Side-chain substitutions in a nanobody designed against an Fe-S cluster protein

The target is an Fe-S cluster protein from a Candidatus Magasanikbacteria bacterium, possibly a single domain of it.

Target sequence: MDDILYKEYILELHRNPLHKKVVPNAQMEAKEVNTSCGDEISVQIYSNTQGVIEDIGHQGQGCAISQAAVSLLTDFCLGKSVREVVNITDEEMVTMLGIHISYARKNCALLGLKALQHAITNTTI

Starting nanobody, numbered sequentially along the chain: DVQLQESGGGLVQAGGSLRLSCAASGSLLSMITVGWWRQAPGKEREFVARIISGAFPDLADSVKGRFTISIDSAENTLALQMNRLKPEDTAVYYCFARGLDEYWGQGTQVTVSS

Here is the predicted structure of the unmutated complex.
């Protein structure tokens, strides 16, 4: 059994996620799947000509950790430059969750981040 | 329903410091995000600083290195320490909290004179 201690906002973000939507006219998008547990997350990004993220969203399904993580991540990224957000580290994503993440759950916590990074790198420089 | 009340605003000379405080009627550590936004006359409200999940601070580029954001969990207050203030920092500063709903304070005026 996992030893992850959940906080109330993690469960609330799973029930009522942030930015869970389709992004009209997204230029950057990718989907990631965690084949161990069947979690999947896609991320869509619309940036302006200056590289600032004006809209961002996610779709998919997964455990409370993966869904809370991508909710927090997309909310953090809104209004930031694509160059800045592509450099978000695994440590920063885990810190943003505000809970201890066991090694066994780390892939769940990072799934949305990988989708975001691949959305940017697969479509742009 | 969460009530937010700012204090600590005022007039200060350029290069000076102010510390803003926001008292909350609900637990700040249970919020998804808490932070500060500001609005100068004739401008749109803009992001200043926030703490995500009570653990991850995020500051606007224009204030990085000058402002520090923190939560005092014992007093349940959100603080913004503002150092090396510039005339461009003149604005009404609003405390903000997001849980399932968004909550805003009434704002506190900060005026930086040159």
């Amino acid at each position: 059994m996992d030893d992850i201690l959940y906080k109330e906002y993690i469960l609330e973000l799973h029930r009522n996620p942030l930015h869970k939507k389709v992004v009209p006219n997204a230029q950057m998008e990718a989907k990631e799947v965690n084949t161990s547990c069947g979690d999947e997350i896609s991320v869509q990004i619309y940036s302006n000509t200056q590289g600032v993220i004006e809209d961002i969203g996610h779709q998919g399904q997964g455990c409370a950790i993966s869904q809370a993580a991508v909710s927090l991540l997309t909310d953090f990224c809104l209004g930031k430059s694509v160059r800045e957000v592509v450099n978000i580290t695994d440590e920063e994503m885990v810190t943003m969750l505000g809970i201890h993440i066991s090694y066994a759950r780390k892939n769940c916590a990072l799934l949305g981040l990988k989708a975001l990074q691949h959305a940017i790198t697969n479509t742009t420089i | 329903d969460v009530q937010l009340q700012e204090s600590g605003g005022g007039l200060v000379q350029a290069g000076g410091s102010l510390r803003l405080s926001c008292a909350a009627s609900g637990s700040l550590l249970s919020m998804i995000t808490v932070g500060w936004w500001r609005q100068a006359p004739g401008k749109e409200r803009e992001f200043v600083a926030r703490i995500i999940s009570g653990a991850f601070p995020d500051l606007a580029d224009s204030v990085k290195g000058r402002f520090t954001i923190s939560i005092d969990s014992a007093e349940n207050t959100l603080a913004l320490q503002m150092n090396r203030l510039k005339p461009e920092d003149t604005a009404v500063y609003y405390c903000f909290a997001r849980g399932l709903d968004e909550y805003w304070g009434q704002g506190t005026q900060v005026t930086v004179s040159s």

All structures and binding effects described here are computed, and none has been tested by experiment.

The first mutant changes Asp58 to Phe in the nanobody's CDR2, and it is predicted to bind much more weakly than the starting design. Asp58 rests against target Phe76 and forms a salt bridge with target Lys80. Phenylalanine has no charge to offer the lysine, which may be why no reliable binding arrangement emerges. The starting design remains the current lead.

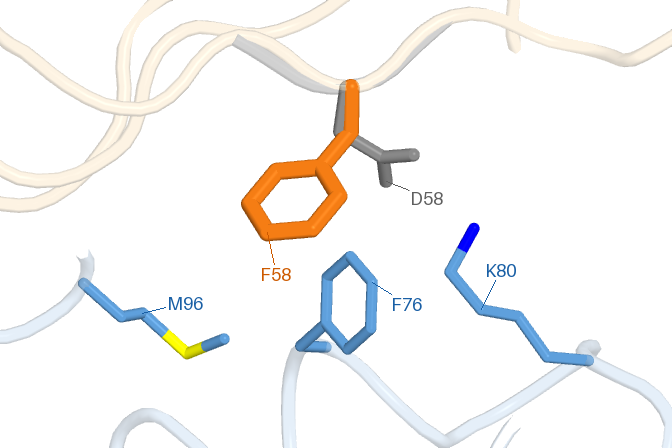
Asp58 to Phe, overlaid on the earlier pose near target Phe76, Lys80 and Met96, with the old side chain gray, the new one orange and target residues blue. Throughout, dashed lines are the polar contacts of just the one model drawn; only those that persist from model to model count as bonds in the text.

Changing Arg50 to Asn, also in CDR2, is computed to be strongly unfavorable. Arg50 donates a hydrogen bond to the backbone of target Phe76, although it lies near the like charge of target Lys80. Asparagine removes that possible repulsion, yet the mutant cannot be placed on the target with confidence. Arginine's reach or its role within the nanobody may matter, but the contacts do not settle the question.

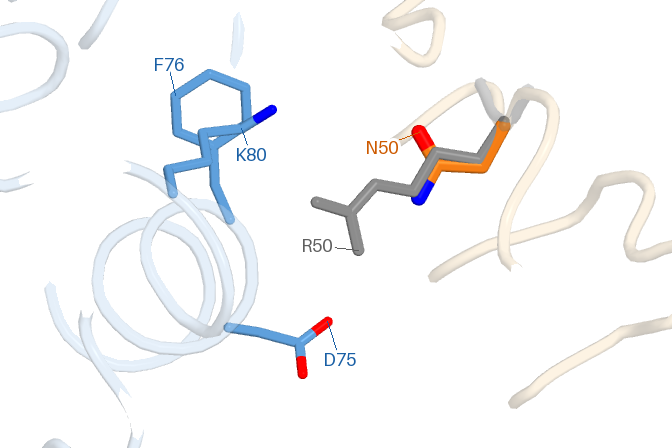
Arg50 to Asn, overlaid on the earlier pose near target Asp75, Phe76 and Lys80.

With Ser53 to Gly in CDR2, the nanobody underperforms in silico. Serine sits against target Tyr9 and hydrogen-bonds to the backbone of target Met96. Glycine gives up both interactions, and its own backbone bonds to target Lys7 and Tyr9 instead. These new bonds apparently do not make up for the missing side chain.

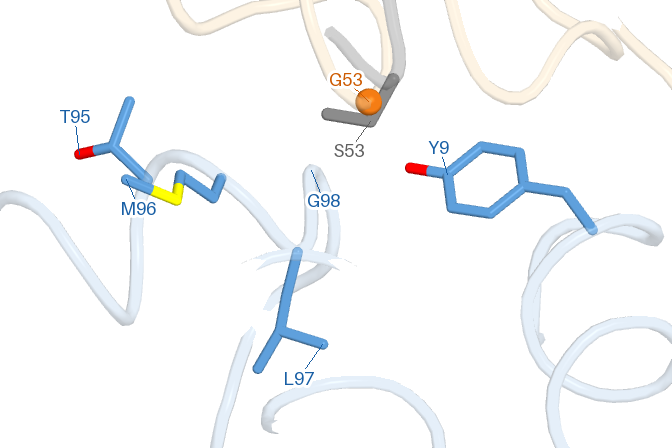
Ser53 to Gly beside target Tyr9, Thr95, Met96, Leu97 and Gly98.

In CDR3, Gly99 to Leu gives a mutant that is predicted to bind more tightly. Glycine makes no lasting contact with the target, whereas leucine reaches the helical residue Glu12. A glutamate has nonpolar carbons behind its charged tip, so a hydrophobic neighbor can pack against it, and this added contact probably accounts for the gain. The Leu99 mutant becomes the current lead.

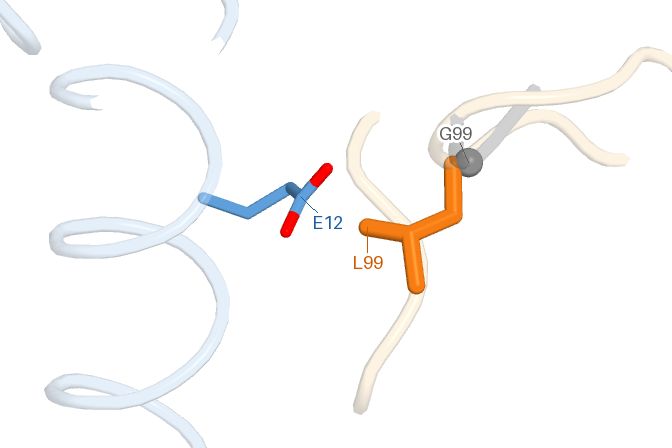
Gly99 to Leu beside target Glu12.

The substitution Glu102 to Asp, farther along CDR3, is computed to be highly unfavorable. It keeps the charge and shortens the side chain by one carbon. Neither residue touches the target consistently, so the contacts leave this result unexplained. Glu102 stays.

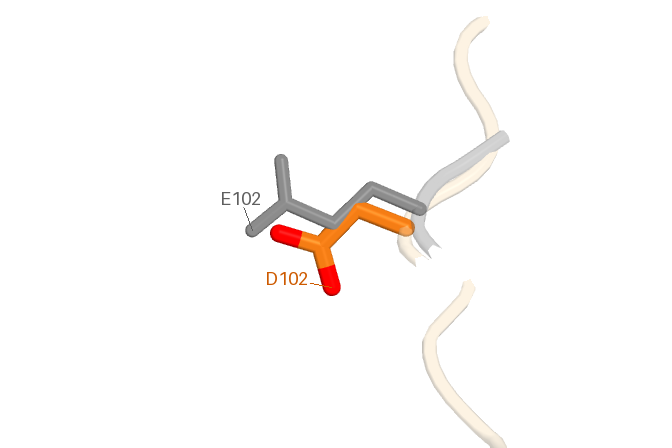
Glu102 to Asp, with no target residue close enough to be drawn.

A mutant carrying Ile52 to Tyr in CDR2 outperforms the current lead in silico. Isoleucine offers only nonpolar contact with target Phe76 and Met96. Tyrosine keeps this, packs against target Asp75 as well, and hydrogen-bonds to both Asp75 and the Phe76 backbone. A ring with a hydroxyl seems well suited to this partly hydrophobic, partly polar patch. Elsewhere, nanobody Arg50 loses its own bond to the Phe76 backbone, while framework Lys64 gains a salt bridge with target Glu84. Tyr52 joins Leu99 in the current lead.

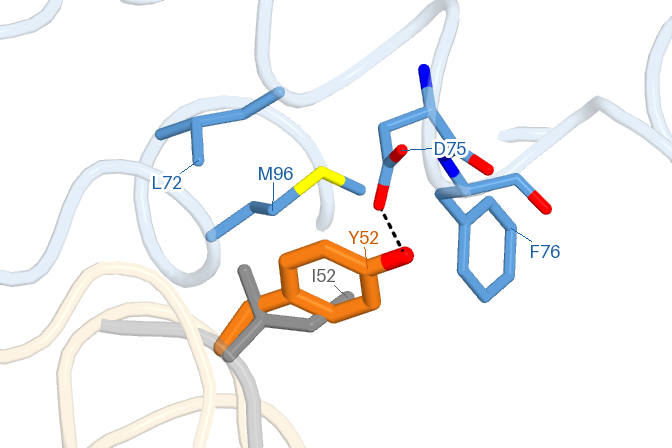
Ile52 to Tyr among target Leu72, Asp75, Phe76 and Met96.

Changing Leu29 to Val in CDR1 leaves predicted binding essentially unchanged. Both side chains only graze target Lys7 and Tyr9, so the smaller one presumably has little to lose. The current lead keeps Leu29.

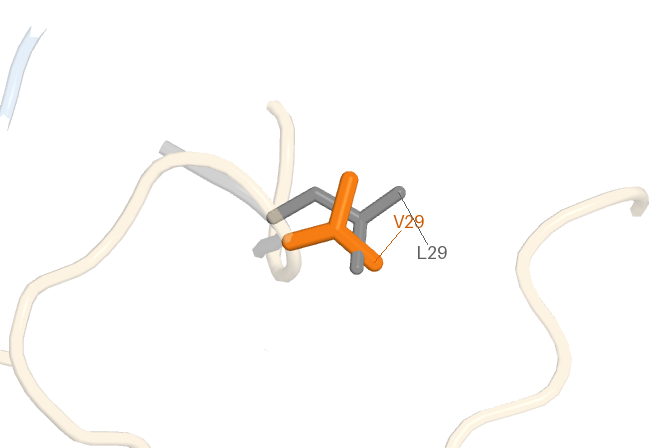
Leu29 to Val, with no target residue near enough to be shown.

The Ser53 to Arg mutant is predicted to bind more weakly. Arginine preserves serine's packing on target Tyr9 and its bond to the Met96 backbone, adds a hydrogen bond to Tyr9, and lies against target Leu72 and Met96. Nanobody Ile32 and Tyr52 also reach Leu72. However, nanobody Asp58 no longer packs on target Phe76, Leu99 leaves target Glu8, and the Lys64 salt bridge with target Glu84 breaks. Accommodating the long side chain appears to cost more across the interface than it gains locally.

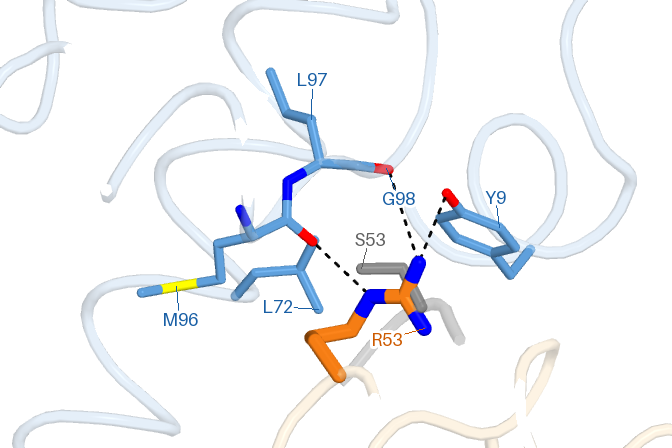
Ser53 to Arg among target Tyr9, Leu72, Met96, Leu97 and Gly98.

Substituting Phe56 to Leu in CDR2 produces a mutant that underperforms by a wide margin in silico. The phenyl ring spans target Phe76, Glu92, Thr95 and Met96. Leucine is also hydrophobic but does not reach Glu92. In addition, nanobody Leu99 loses target Glu8, and framework Asp61 lies near the like charge of target Glu84. The site seems to need the broad face of the ring.

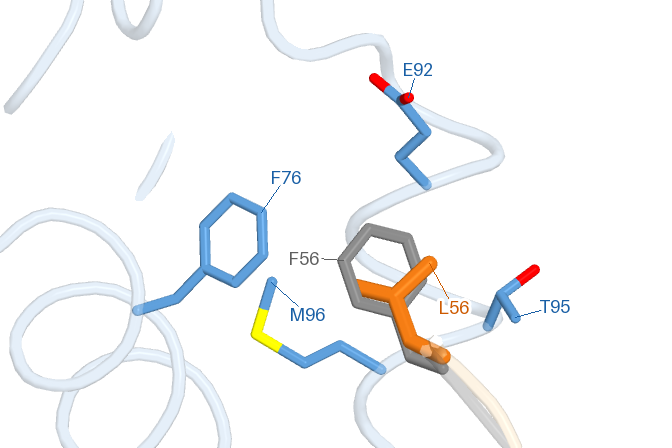
Phe56 to Leu against target Phe76, Glu92, Thr95 and Met96.

For Tyr52 to Arg, the computed effect is strongly unfavorable. Arginine could in principle pair with target Asp75, but the mutant has no dependable bound pose. A flexible, charged chain is probably a poor replacement for a ring that packs on target Phe76 and Met96 while holding its hydroxyl in place for hydrogen bonding.

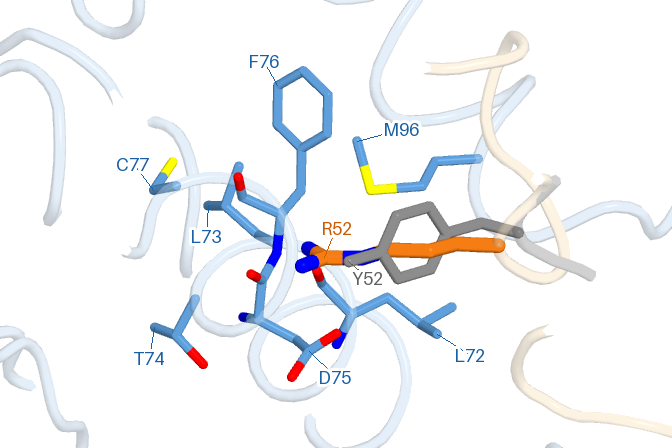
Tyr52 to Arg, overlaid on the earlier pose near target Leu72 through Cys77 and Met96.

The Tyr52 to Trp mutant is predicted to bind far more weakly than the current lead. Tryptophan still lies against target Asp75 and Phe76, but tyrosine's hydrogen bonds and its contact with target Met96 are gone. Nanobody Lys64 and Leu99 also part from target Glu84 and Glu8, respectively. Aromatic character alone is evidently insufficient, and tyrosine's size and hydroxyl probably both count.

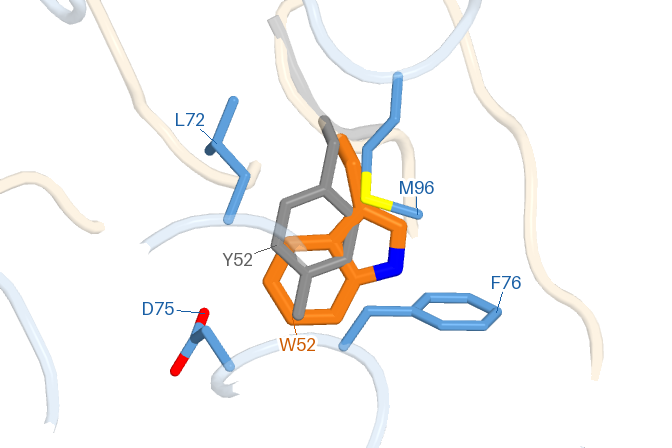
Tyr52 to Trp among target Leu72, Asp75, Phe76 and Met96.

Changing Leu100 to Lys in CDR3 is computed to be favorable. Lysine packs against target Glu12, as leucine does. Its positive charge may suit this acidic stretch of helix, although no salt bridge is seen. The visible gains lie in CDR1, where nanobody Ser30 now touches target Glu8 and forms a backbone-to-backbone hydrogen bond with Tyr9, while nanobody Tyr52 loses contact with target Met96. Part of the benefit may therefore be indirect. The current lead now carries Tyr52, Leu99 and Lys100.

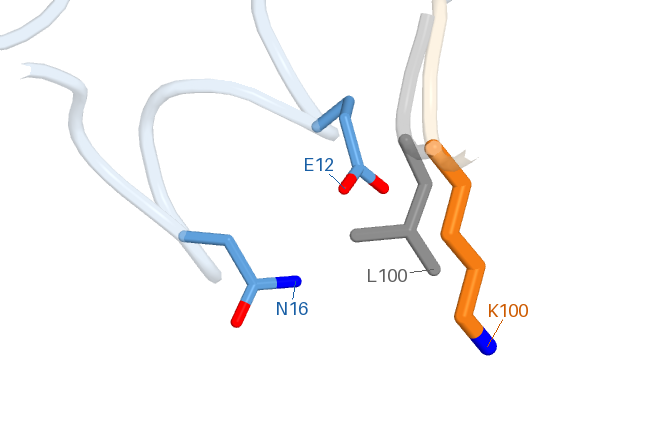
Leu100 to Lys beside target Glu12 and Asn16.

The mutant with Ile32 to Leu in CDR1 underperforms in silico. Isoleucine packs on target Tyr9 and Leu13. Its isomer keeps Leu13 but trades Tyr9 for target Leu18 and Leu72. Since the two residues differ only in branching, shape is the likely cause, with the fit against Tyr9 apparently worth more than the new contacts.

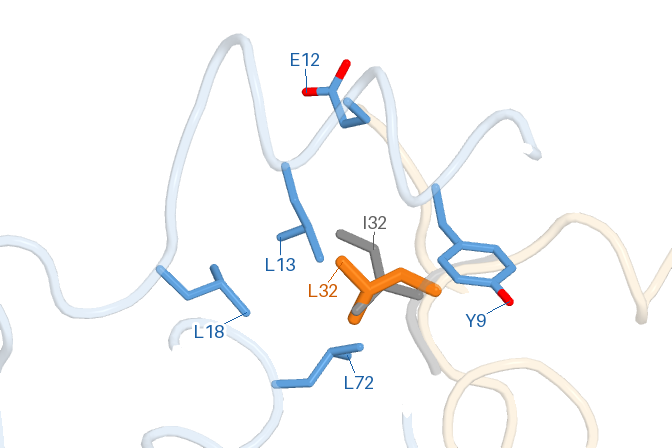
Ile32 to Leu among target Tyr9, Glu12, Leu13, Leu18 and Leu72.

With Ser53 to Val, the nanobody is predicted to bind much more weakly. Valine has no hydroxyl for the backbone of target Met96 and only brushes Tyr9, and the whole nanobody shifts. Its Arg50 gains bonds to the backbone of target Asp75 and Phe76, and Tyr52 meets target Leu72. In exchange, its Ser30 releases target Glu8 and Tyr9, and Phe56 loses target Glu92. The small polar serine thus appears to help position the surrounding loops.

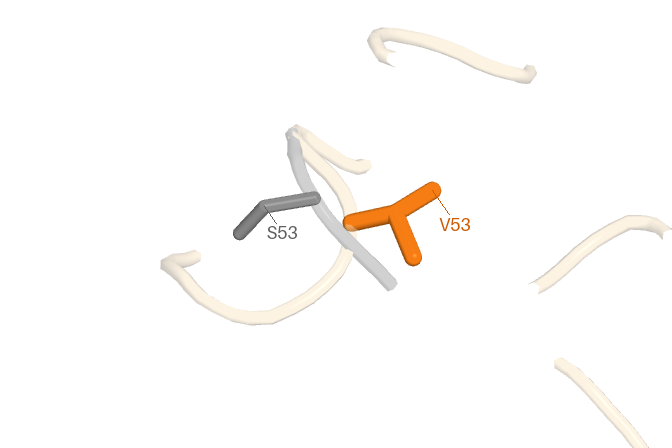
Ser53 to Val, with the old nanobody overlaid on the new pose and no target residue close enough to be drawn.

Another mutant changes Phe56 to Val and falls far behind the current lead in silico. Valine retains target Thr95 and Met96 but reaches neither Phe76 nor Glu92, and nanobody Tyr52 loses its bond to the Phe76 backbone. As with leucine, an aliphatic side chain seems to cover too little of this surface.

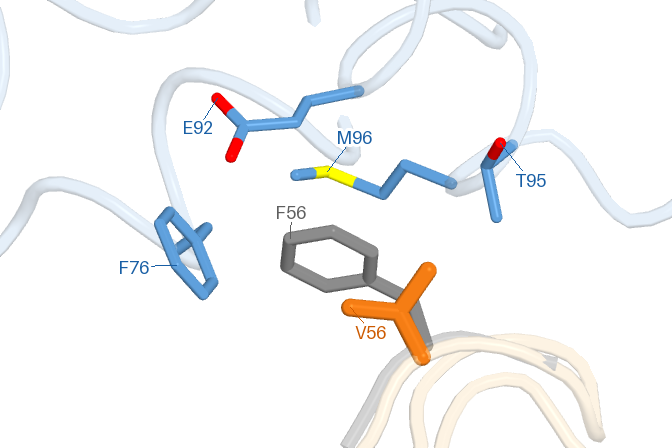
Phe56 to Val near target Phe76, Glu92, Thr95 and Met96.

The computed effect of Phe56 to Asn is severely unfavorable. Of the ring's partners on the target, only Met96 remains in contact. Farther away, nanobody Ser30 loses its backbone bond to target Tyr9, and Lys100 leaves target Glu12. Asparagine is both smaller and more polar, which again points to a need for a large nonpolar surface at this position.

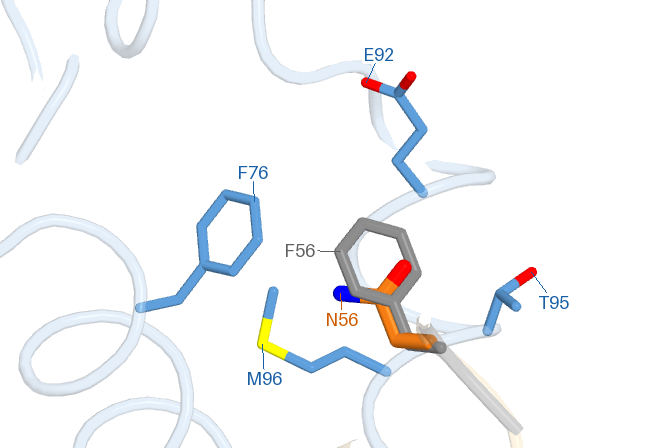
Phe56 to Asn near target Phe76, Glu92, Thr95 and Met96.

The Lys100 to His mutant performs about as well as the current lead in silico. Histidine keeps the packing on target Glu12 and adds a hydrogen bond to it, with no clear net benefit. Either polar side chain seems an acceptable neighbor for the glutamate, and Lys100 is retained.

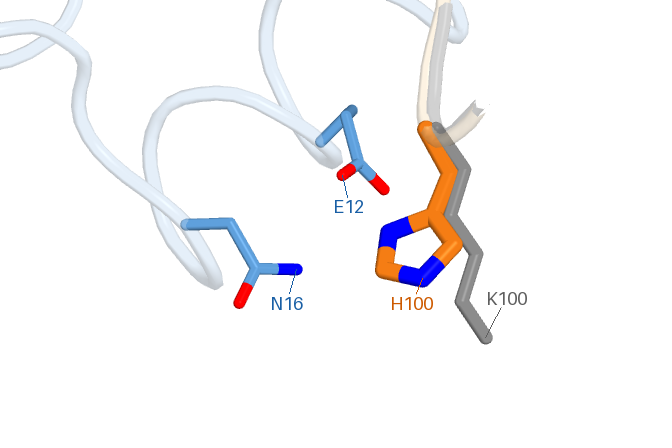
Lys100 to His beside target Glu12 and Asn16.

Changing Ser53 to Leu yields a mutant that is predicted to bind far more weakly. Leucine packs on target Tyr9, Leu72 and Leu97 but lacks serine's bond to the Met96 backbone. Nanobody Arg50 gains a salt bridge with target Asp75, and Tyr52 touches Leu72. Meanwhile, nanobody Ser30 loses target Glu8 and Tyr9, and Leu99 also parts from Tyr9. Together with the glycine, arginine and valine mutants, this suggests that the site calls for a side chain that is both small and able to hydrogen-bond.

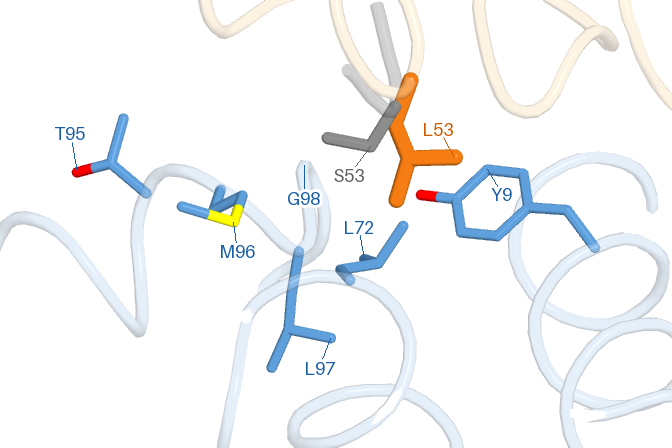
Ser53 to Leu among target Tyr9, Leu72, Thr95, Met96, Leu97 and Gly98.

The substitution Asp58 to Tyr is computed to be strongly unfavorable. Tyrosine lies against target Phe76 and Lys80 but cannot reproduce aspartate's salt bridge with the lysine. Nanobody Ser30 also loses its backbone bond to target Tyr9, Ile32 leaves the same residue, and Lys100 leaves target Glu12. Both aromatic replacements at position 58 fare poorly, whether through lost charge, added bulk or both.

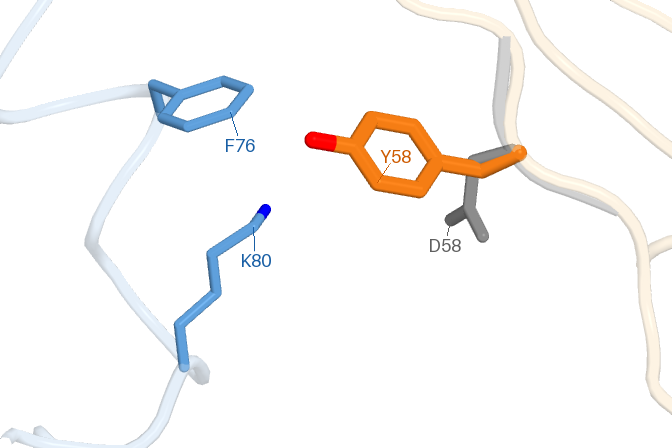
Asp58 to Tyr beside target Phe76 and Lys80, with the old nanobody overlaid on the new pose.

The best design overall combines Ile52 to Tyr, Gly99 to Leu and Leu100 to Lys. It is predicted to bind much more tightly than the starting nanobody, and its interface is modeled with confidence.

Final nanobody sequence: DVQLQESGGGLVQAGGSLRLSCAASGSLLSMITVGWWRQAPGKEREFVARIYSGAFPDLADSVKGRFTISIDSAENTLALQMNRLKPEDTAVYYCFARLKDEYWGQGTQVTVSS

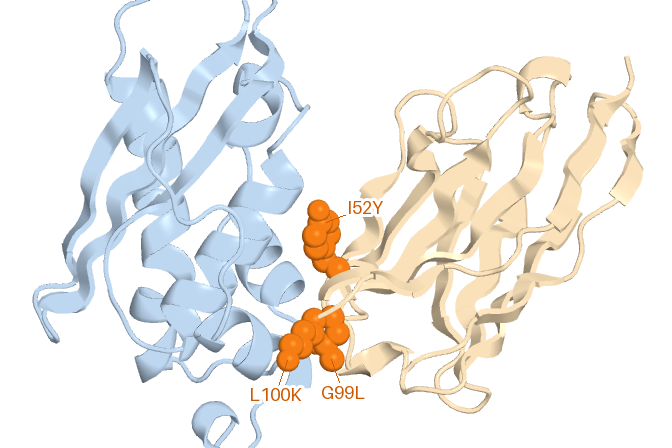
The final complex, with the target pale blue, the nanobody pale orange and the side chains that differ from the start shown as orange spheres.

Around target Asp75, Phe76 and Met96, the predictions favor a closely fitted CDR2. Nanobody position 52 is best served by tyrosine, which packs on Asp75 and Phe76 and hydrogen-bonds to both. Position 56 calls for phenylalanine's broad ring across target Phe76, Glu92, Thr95 and Met96, and position 53 for a small serine that bonds to the Met96 backbone. Opposite charges complete this region, with nanobody Asp58 paired to target Lys80 and nanobody Arg98, which is not varied here, paired to target Asp75.

Along the target helix bearing Glu8, Tyr9, Glu12 and Leu13, the predictions favor nanobody Leu99 for packing, lysine or histidine at position 100 beside Glu12, and Ile32 against Tyr9 and Leu13. The backbone of nanobody Ser30 adds a bond to Tyr9.

The computed results argue against smaller side chains at position 56, glycine or bulkier residues at 53, arginine or tryptophan at 52, aromatic rings at 58, and leucine at 32. They also favor keeping Arg50 and Glu102, for reasons the contacts do not reveal. Added contacts are expected to help this interface chiefly when the rest of the nanobody stays seated on the target.